The binder covers a patch of β-strands and adjoining loops on elongation factor Tu from Pelagibius, where aromatic and aliphatic side chains lie among charged ones. The target sequence may represent just one domain of the protein, and the binder is a nanobody of 120 residues.

Target: MPQPTPDIEAEIRFLPTEEGGKNIPCRSGYFPNHDFGLPGSLNDARHSFPDVEEVRPGDTVRSEMTFLAPELQRGRLYEGFDFTVQEGNWIVGYGRVTKVLNPDLLQPVG

Starting binder: QVQLQESGGGLVQAGGSLRLSCAASGSISGIDLMGWYRQAPGKEREQVAGINRYGDIRYADSVKGRFTISRDNDTVYLQMNSLKPEDTAVYYCAARDFLGRRNFFSTMYWGQGTQVTVSS

Co-folded model of the target and the binder:
């Protein structure tokens, strides 16, 4: 049986340490927060990095993301949607949605 | 473009103090992060301290408790106390251009660097 799919796929550009990014690598299971443009609201999501075992500062990687509270993004997401990857208010990377896998999150076509 | 002017480097004995300053000018409205980096001979450049637009601060573990970063508008300072010979390096001011979440292609600006030499 196939495993349940994540909510989205995204391309994540992790900032180099010299640009204010993380000081150490991370791996699948990394669970930071993100700014998807909701005022005053950050969303926690768990990353799975299917193409690599380890992500280093400065890498750009494919990520499968699962939101802690996916309802906050209901009907809002689309391919090309930009967001930040943050540890608290400290930005460590930038993301761009490449696929919306959970159809509840997909922005309706007008 | 952003221009960064550093000052305050020099020669100091171990245990001494120095204060570095960096003034930013130019198209500065988009600057999110300012900070200090250093590069010692034969080593990679490393972050020393950073301060973002929210006032959040991060330090390298090697300088915590000895160095203090602060920011007054477009000028950033690094107070360096209890200096050690291993702090010897060229210190660079840096700024990251950023306007919210839509900065997939952010730009870093760098000063020319100021030498800090700590004799034992």
């Amino acid at each position: 049986m196939p495993q349940p799919t994540p909510d989205i796929e995204a391309e994540i550009r992790f900032l180099p340490t010299e640009e204010g990014g993380k000081n150490i690598p991370c791996r699948s299971g990394y669970f930071p927060n993100h700014d998807f443009g909701l005022p005053g609201s950050l969303n926690d999501a768990r990353h799975s990095f299917p193409d690599v075992e380890e992500v280093r500062p400065g890498d750009t990687v494919r990520s499968e993301m699962t939101f802690l509270a996916p309802e906050l993004q209901r009907g809002r997401l689309y391919e090309g949607f930009d967001f930040t990857v943050q540890e608290g208010n400290w930005i460590v990377g930038y993301g761009r949605v490449t696929k919306v896998l959970n159809p509840d999150l997909l922005q309706p076509v007008g | 473009q952003v221009q960064l002017q550093e000052s305050g480097g020099g020669l100091v004995q171990a245990g001494g103090s120095l204060r570095l300053s960096c003034a930013a000018s130019g198209s500065i409205s988009g600057i999110d992060l300012m900070g200090w980096y250093r590069q010692a001979p034969g080593k990679e450049r490393e972050q020393v301290a950073g301060i973002n637009r929210y006032g959040d601060i991060r330090y390298a573990d090697s300088v915590k408790g000895r160095f203090t970063i602060s920011r007054d508008n477009d000028t950033v300072y690094l107070q360096m106390n209890s200096l050690k010979p291993e702090d010897t390096a060229v210190y660079y001011c840096a700024a990251r251009d950023f306007l919210g979440r839509r900065n997939f292609f952010s730009t870093m600006y760098w000063g020319q660097g100021t030498q800090v030499t700590v004799s034992s």

All structures and binding outcomes described here come from computation, and none has been measured. Residues are numbered sequentially along each chain, not by an antibody scheme. Each variant makes one or more swaps in the binder and is compared with the current lead, initially the starting design.

## Variant 1: Asp56→His

Asp56, in the binder's CDR2, rests against target Trp90. In the model, Asp56→His appears to compromise binding. No reliable pose emerges, so the cause is uncertain, though a bulkier, largely neutral ring may substitute poorly for a carboxylate here. The swap is dropped.

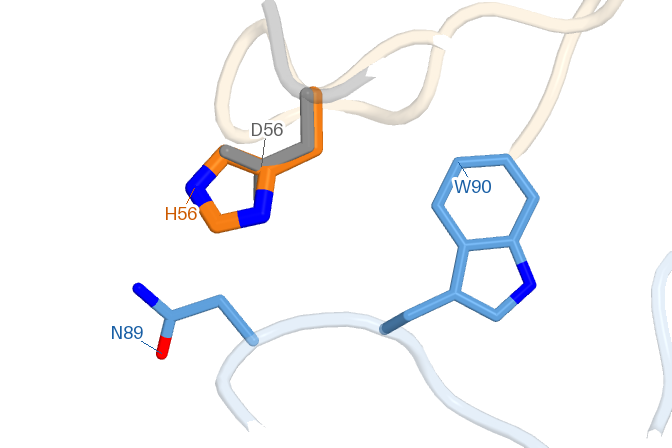
Asp56→His beside target Asn89 and Trp90, with the old side chain gray, the new one orange and target residues blue. Each close-up shows one of several predicted models, with close polar atoms joined by dashes; the text counts only contacts that most of the models share.

## Variant 2: Asn52→Tyr + Ser106→Gln

In CDR2, Asn52 hydrogen-bonds to the backbone of target Asn89 and lies against Trp90, while Ser106 in CDR3 hydrogen-bonds to target Arg13. The variant's predicted engagement with the target fades sharply, and the binder cannot be placed with confidence. Both new side chains are larger and may crowd the interface, but their effects cannot be separated. Neither is kept.

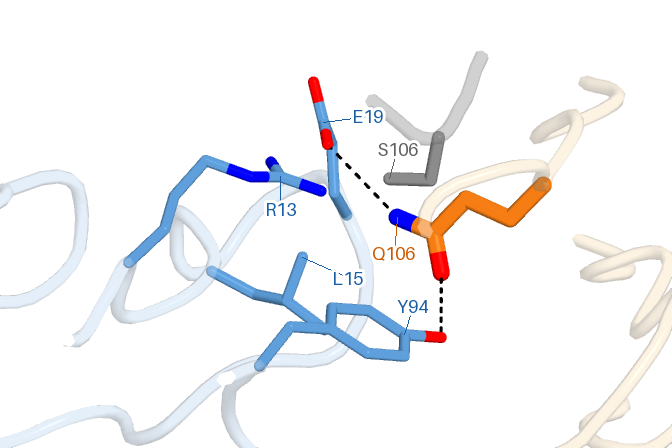
Ser106→Gln with target Arg13, Leu15, Glu19 and Tyr94.

## Variant 3: Leu33→Phe + Asn52→Arg + Phe104→Ile

Leu33 of CDR1 and Asn52 both touch target Trp90. Phe104 of CDR3 lies across target Glu11, Arg13 and Tyr94 to Arg96, with a backbone hydrogen bond to Arg13. This combination is a heavy loser in predicted binding and is discarded. Without a dependable pose, crowding around the tryptophan and loss of the broad ring at 104 are both plausible causes.

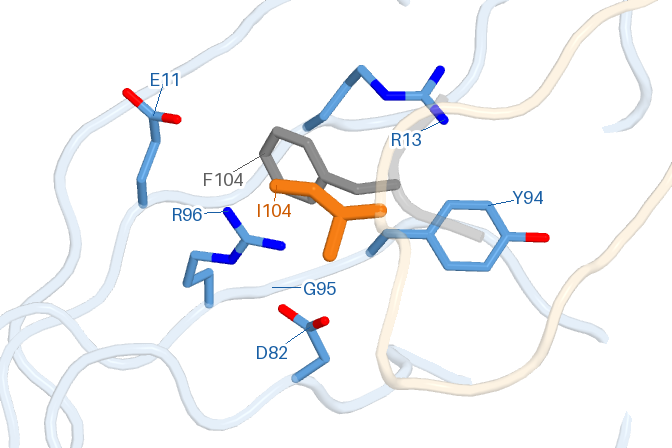
Phe104→Ile with target Glu11, Arg13, Asp82, Tyr94, Gly95 and Arg96.

## Variant 4: Gly100→Trp + Arg101→Ile + Phe104→Asp

Within CDR3, Gly100 grazes target Thr84 and Tyr94. Arg101 contacts target Phe36, Gly37, Asp82 and Phe83, hydrogen-bonding to the Asp82 backbone, and Phe104 covers the patch around target Tyr94. Carrying these swaps, the binder is predicted to bind far worse than the current lead, which stays. No trustworthy pose results. Exchanging a ring for a small acid may be costly, but the other swaps could also distort the loop.

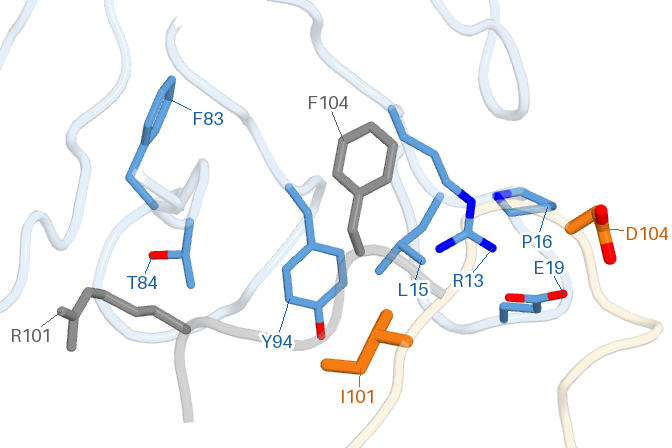
Arg101→Ile + Phe104→Asp laid onto the earlier design's pose, with target Arg13, Leu15, Pro16, Glu19, Phe83, Thr84 and Tyr94.

## Variant 5: Asp56→Glu

The binder's Asp56 again starts out against target Trp90. According to the prediction, Asp56→Glu appears to boost binding, and this variant becomes the current lead. Glu56 hydrogen-bonds to the backbone of target Asn89 and Trp90 and leans on Asn89. The extra methylene probably brings the carboxylate within reach of backbone amides, something neither aspartate nor histidine is seen to achieve.

CDR3 adjusts as well. The binder's Arg96 gains hydrogen bonds to the backbone of target Gly20 and Ile91. Meanwhile, its Arg101 and Ser106 lose their hydrogen bonds, and its Asn103 leaves target Tyr94.

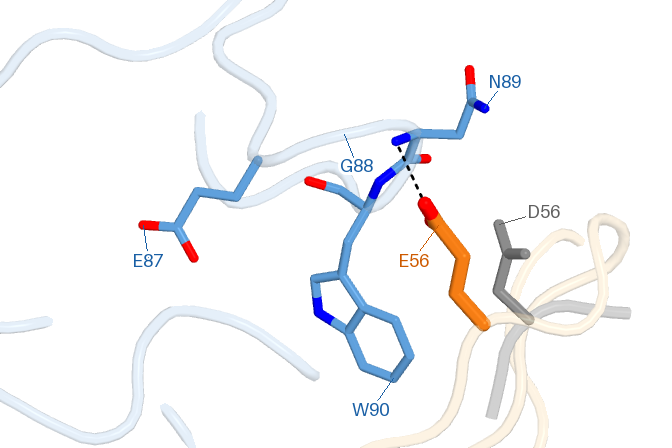
Asp56→Glu with target Glu87, Gly88, Asn89 and Trp90.

## Variant 6: Arg101→Ser + Phe104→Arg + Ser106→Lys

Arg101 now touches target Asp35, Asp82 and Phe83, while Phe104 retains its patch and Ser106 rests on target Tyr94. Modelled engagement with the target fades in this variant, and it is set aside.

Ser101 contacts target Tyr94, and Arg104 and Lys106 form salt bridges with target Glu11 and Glu19, respectively. However, Arg104 also sits near the positive charges of target Arg13 and Arg96, and the binder's own Arg96 loses its bond to target Ile91. Repulsion and lost aromatic packing may outweigh the new ion pairs.

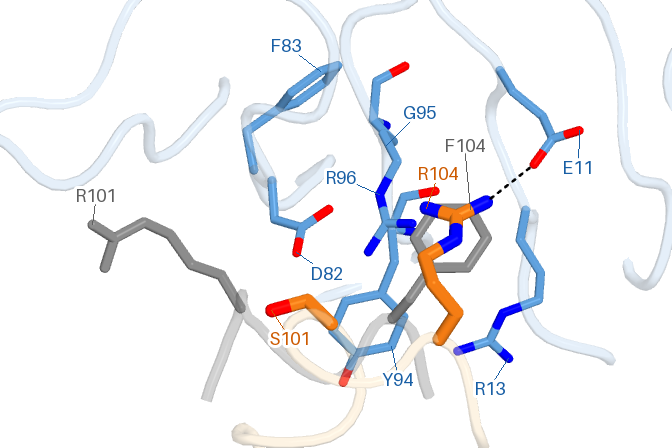
Phe104→Arg + Arg101→Ser with target Glu11, Arg13, Asp82, Phe83, Tyr94, Gly95 and Arg96.

## Variant 7: Leu33→Met + Arg58→Thr

Leu33 contacts target Gly20 and Trp90. Arg58, in CDR2, lies on the same tryptophan and forms a salt bridge with target Glu87. On predicted binding, the pair is a loser by a wide margin and is not retained. No convincing pose is found. Threonine has neither the charge nor the reach for the salt bridge, a likely cost, although methionine may contribute too.

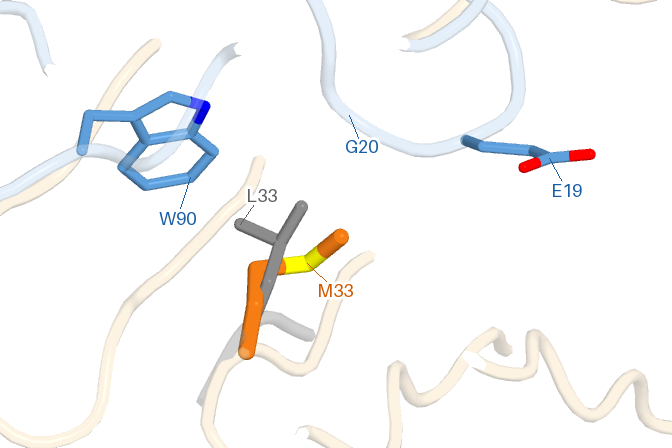
Leu33→Met with target Glu19, Gly20 and Trp90.

## Variant 8: Asn52→Met + Phe104→Glu

Asn52 sits against target Trp90, and Phe104 spans the surface from target Glu11 to Tyr94. With both swaps, the binder is expected to bind much worse than the current lead, so neither is adopted. The pose is unresolved. An acid at 104 could be repelled by target Glu11 or Asp82, while methionine may fit poorly beside the tryptophan.

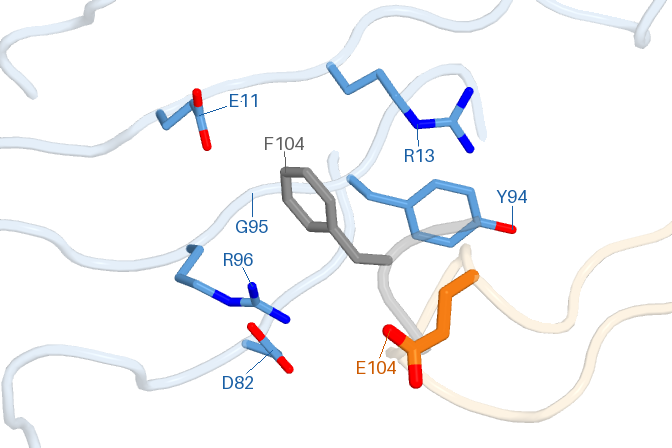
Phe104→Glu laid onto the earlier design's pose, with target Glu11, Arg13, Asp82, Tyr94, Gly95 and Arg96.

## Variant 9: Leu33→Val

The binder's Leu33 touches both Gly20 and Trp90 of the target. In the model, Leu33→Val appears to be about neutral, and leucine stays. Valine keeps the tryptophan contact but loses the glycine. Elsewhere, binder Arg101 regains its bond to the target Asp82 backbone, and binder Phe105 meets target Arg13. A compact aliphatic side chain against Trp90 seems sufficient.

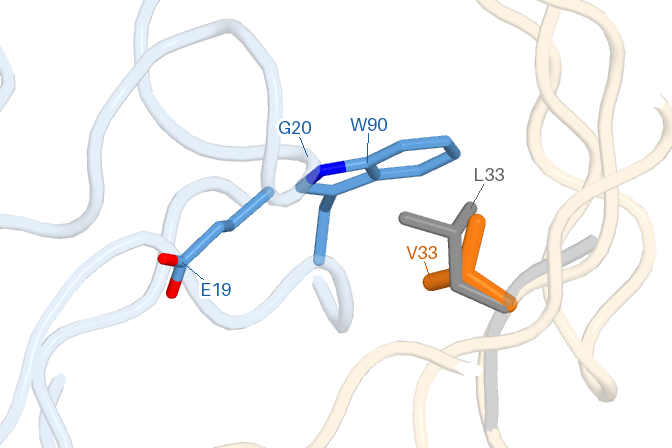
Leu33→Val with target Glu19, Gly20 and Trp90.

## Variant 10: Tyr54→Ala + Gly100→Lys

Tyr54 of CDR2 leans on target Asn89, whereas Gly100 has no persistent target contact. The variant's computed engagement with the target intensifies, making it the current lead.

Ala54 still touches target Asn89, so the ring seems dispensable, and Lys100 finds no stable partner. Binder Phe104 moves from target Gly95 onto Asp82 and Thr84, while binder Arg101 releases target Asp82 and Phe83. This rearrangement may help, but the contacts do not show which swap is responsible.

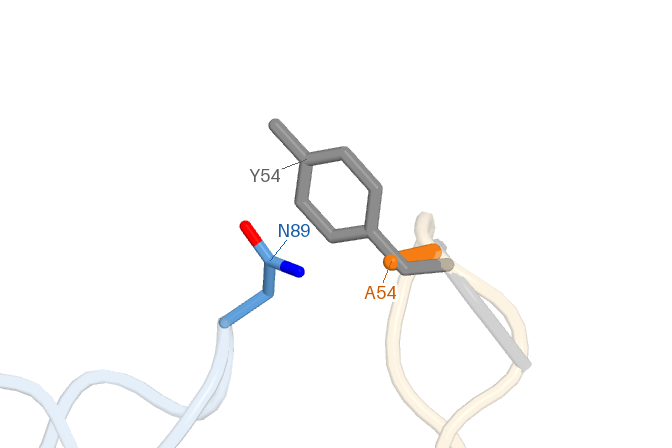
Tyr54→Ala beside target Asn89.

## Variant 11: Ala54→Pro + Arg96→His

Ala54 touches target Asn89, and the binder's Arg96, in CDR3, hydrogen-bonds to the backbone of target Glu19, Gly20 and Ile91. The prediction makes this pair a severe loser for binding, and it is abandoned. No credible pose remains. Histidine is probably too short to bridge those backbone groups, and proline may also strain CDR2.

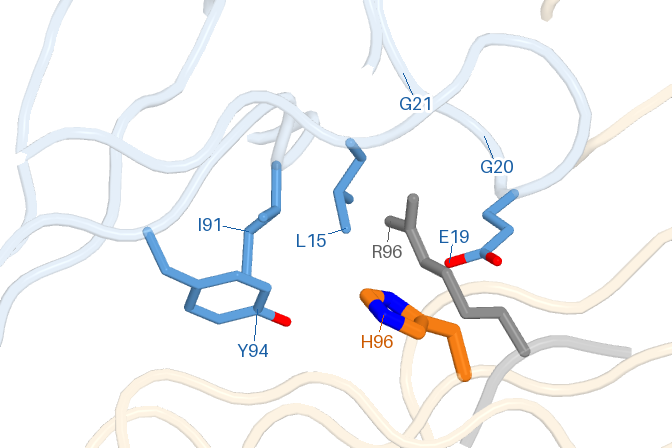
Binder Arg96→His with target Leu15, Glu19, Gly20, Gly21, Ile91 and Tyr94.

## Variant 12: Arg58→Val + Arg96→Tyr

The binder's Arg58 pairs with target Glu87 and flanks Trp90, while its Arg96 links the target backbone at Glu19, Gly20 and Ile91. Carrying these swaps, the binder is modelled to bind far worse than the current lead, and both arginines stay. The pose is again uncertain. Valine cannot form a salt bridge and tyrosine lacks arginine's spread of hydrogen-bond donors, so either could account for the decline.

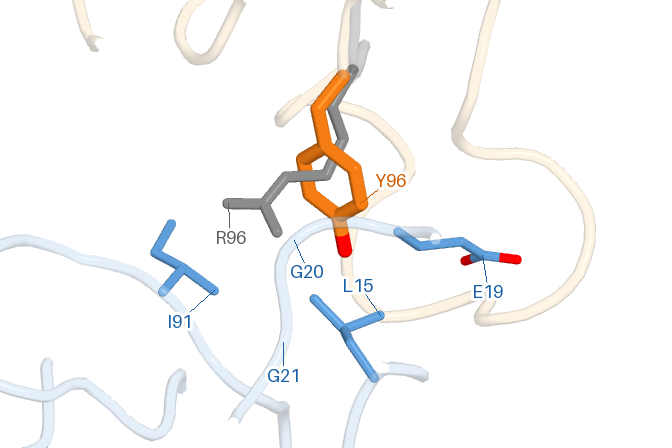
Binder Arg96→Tyr laid onto the earlier design's pose, with target Leu15, Glu19, Gly20, Gly21 and Ile91.

## Variant 13: Arg102→Gly + Asn103→Gly + Phe104→Tyr

In CDR3, Arg102 makes no lasting target contact and Asn103 only brushes target Asp82 and Arg96. Phe104 now lies on target Asp82, Phe83, Thr84 and Tyr94. By the calculation, these swaps appear to boost binding, and all pass into the current lead.

Tyr104 covers the same patch and Gly103 remains marginal, but the backbone of Gly102 gains a hydrogen bond to target Arg96. Glycine's flexibility may let the loop settle closer, although no swap can be credited individually from this variant.

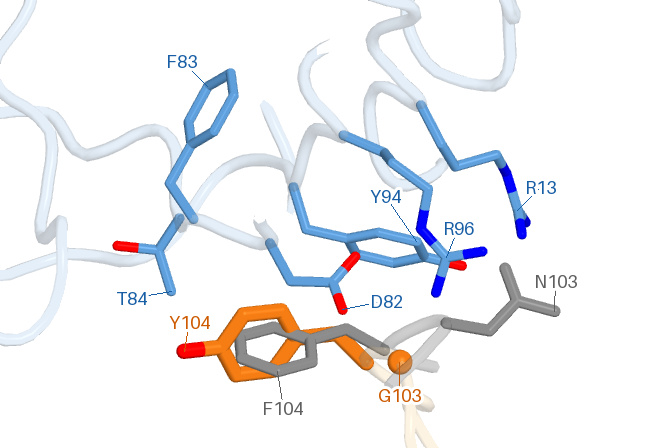
Phe104→Tyr + Asn103→Gly with target Arg13, Asp82, Phe83, Thr84, Tyr94 and Arg96.

## Variant 14: Leu33→Met + Gly103→Gln + Tyr104→Ser

Leu33 contacts target Gly20 and Trp90, Gly103 skims target Asp82 and Arg96, and Tyr104 covers the neighbouring strand surface. Predicted engagement with the target fades steeply, leaving the current lead unchanged.

Met33 retains only target Trp90, Gln103 grazes target Tyr94, and Ser104 makes a backbone hydrogen bond to target Arg13. Binder Arg101 returns to target Asp82 and Phe83, but binder Phe98 leaves target Tyr94 and Gly102 loses its bond. Removing the ring at 104 plausibly unseats CDR3, though that swap is not isolated.

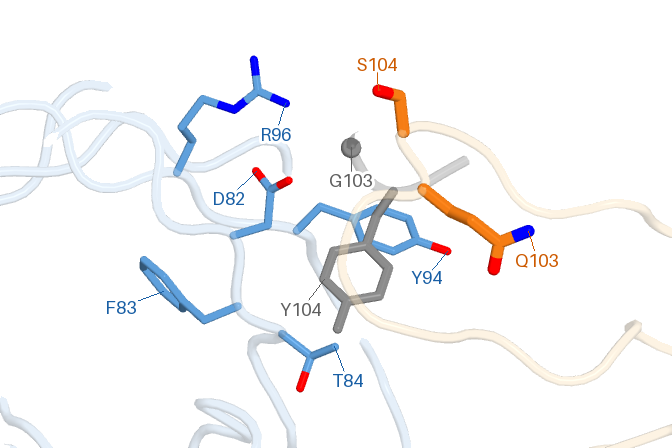
Tyr104→Ser + Gly103→Gln with target Asp82, Phe83, Thr84, Tyr94 and Arg96.

## Variant 15: Gly102→Asn

The binder's Gly102 hydrogen-bonds through its backbone to target Arg96. Gly102→Asn is a major loser in modelled binding, and glycine is retained.

Asn102 holds no steady contact. Binder Tyr104 slips off target Asp82 and Phe83, and binder Arg96 loses its bond to target Gly20, although binder Ser106 gains contact with target Tyr94. Since the earlier arginine at 102 also lacked a stable contact, the loop probably needs a conformation or close approach that glycine best allows.

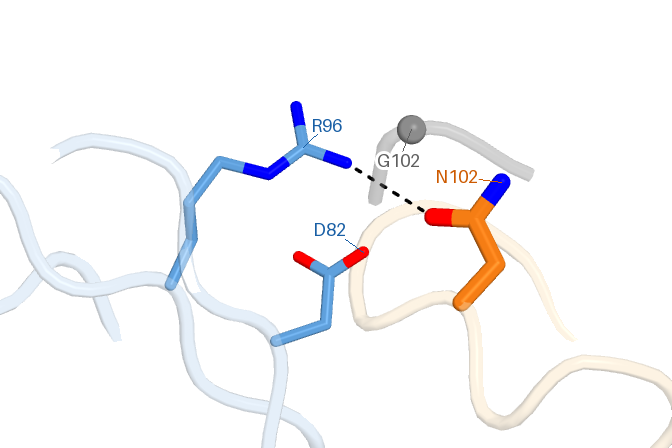
Gly102→Asn, with the old binder laid onto the new pose, beside target Asp82 and Arg96.

## Variant 16: Arg53→Thr + Ser106→Val

Arg53 in CDR2 has no consistent target contact, and Ser106 only just reaches target Leu15 and Glu19. Carrying this pair, the binder is predicted to bind better than the current lead and replaces it.

Thr53 likewise has no steady partner, while Val106 packs against target Leu15 and Glu19. In the binder's framework, Tyr37 gains a hydrogen bond to the backbone of target Thr17, and Gln47 gains one to target Asn23. Valine's methyl groups plausibly suit the leucine and the glutamate's aliphatic stem, though an indirect effect of Thr53 remains possible.

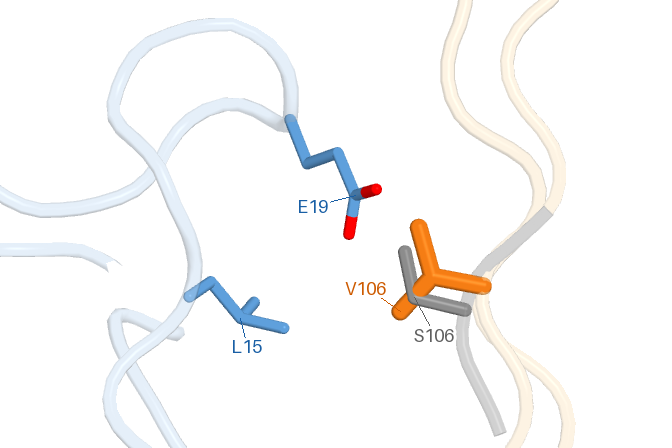
Ser106→Val with target Leu15 and Glu19.

## The final design and the target's preferences

Variant 16 is the best design overall, with a confidently modelled interface and far better predicted binding than the start. It carries Arg53→Thr + Tyr54→Ala + Asp56→Glu + Gly100→Lys + Arg102→Gly + Asn103→Gly + Phe104→Tyr + Ser106→Val.

Final binder: QVQLQESGGGLVQAGGSLRLSCAASGSISGIDLMGWYRQAPGKEREQVAGINTAGEIRYADSVKGRFTISRDNDTVYLQMNSLKPEDTAVYYCAARDFLKRGGYFVTMYWGQGTQVTVSS

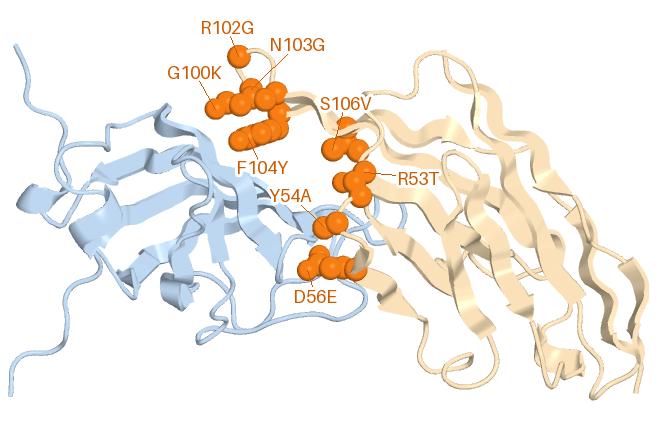
The final complex, with the target pale blue, the binder pale orange and side chains that differ from the start as orange spheres.

Around target Trp90, the predictions favor a binder with leucine or valine at 33, asparagine at 52, a glutamate at 56 that reaches the target backbone, and an arginine at 58 paired with target Glu87. Alanine suffices at 54. In CDR3, they favor arginine at 96 to bridge target backbone groups, glycine at 102, and an aromatic ring at 104, which joins binder Phe98 over target Thr84 and Tyr94. Along target Leu15 to Asn23, the preferred design places a small hydrophobic side chain at 106 and Met108 against target Glu19. Its framework adds hydrogen bonds from Tyr37 and Gln47 and a salt bridge from Arg45 to target Glu18.

The predictions disfavor histidine at binder position 56 and asparagine at 102, each tested alone. On the weaker evidence of combined swaps, they also argue against enlarging residue 52, replacing the arginine at 58 or 96, and exchanging the ring at 104 for a charged or smaller side chain.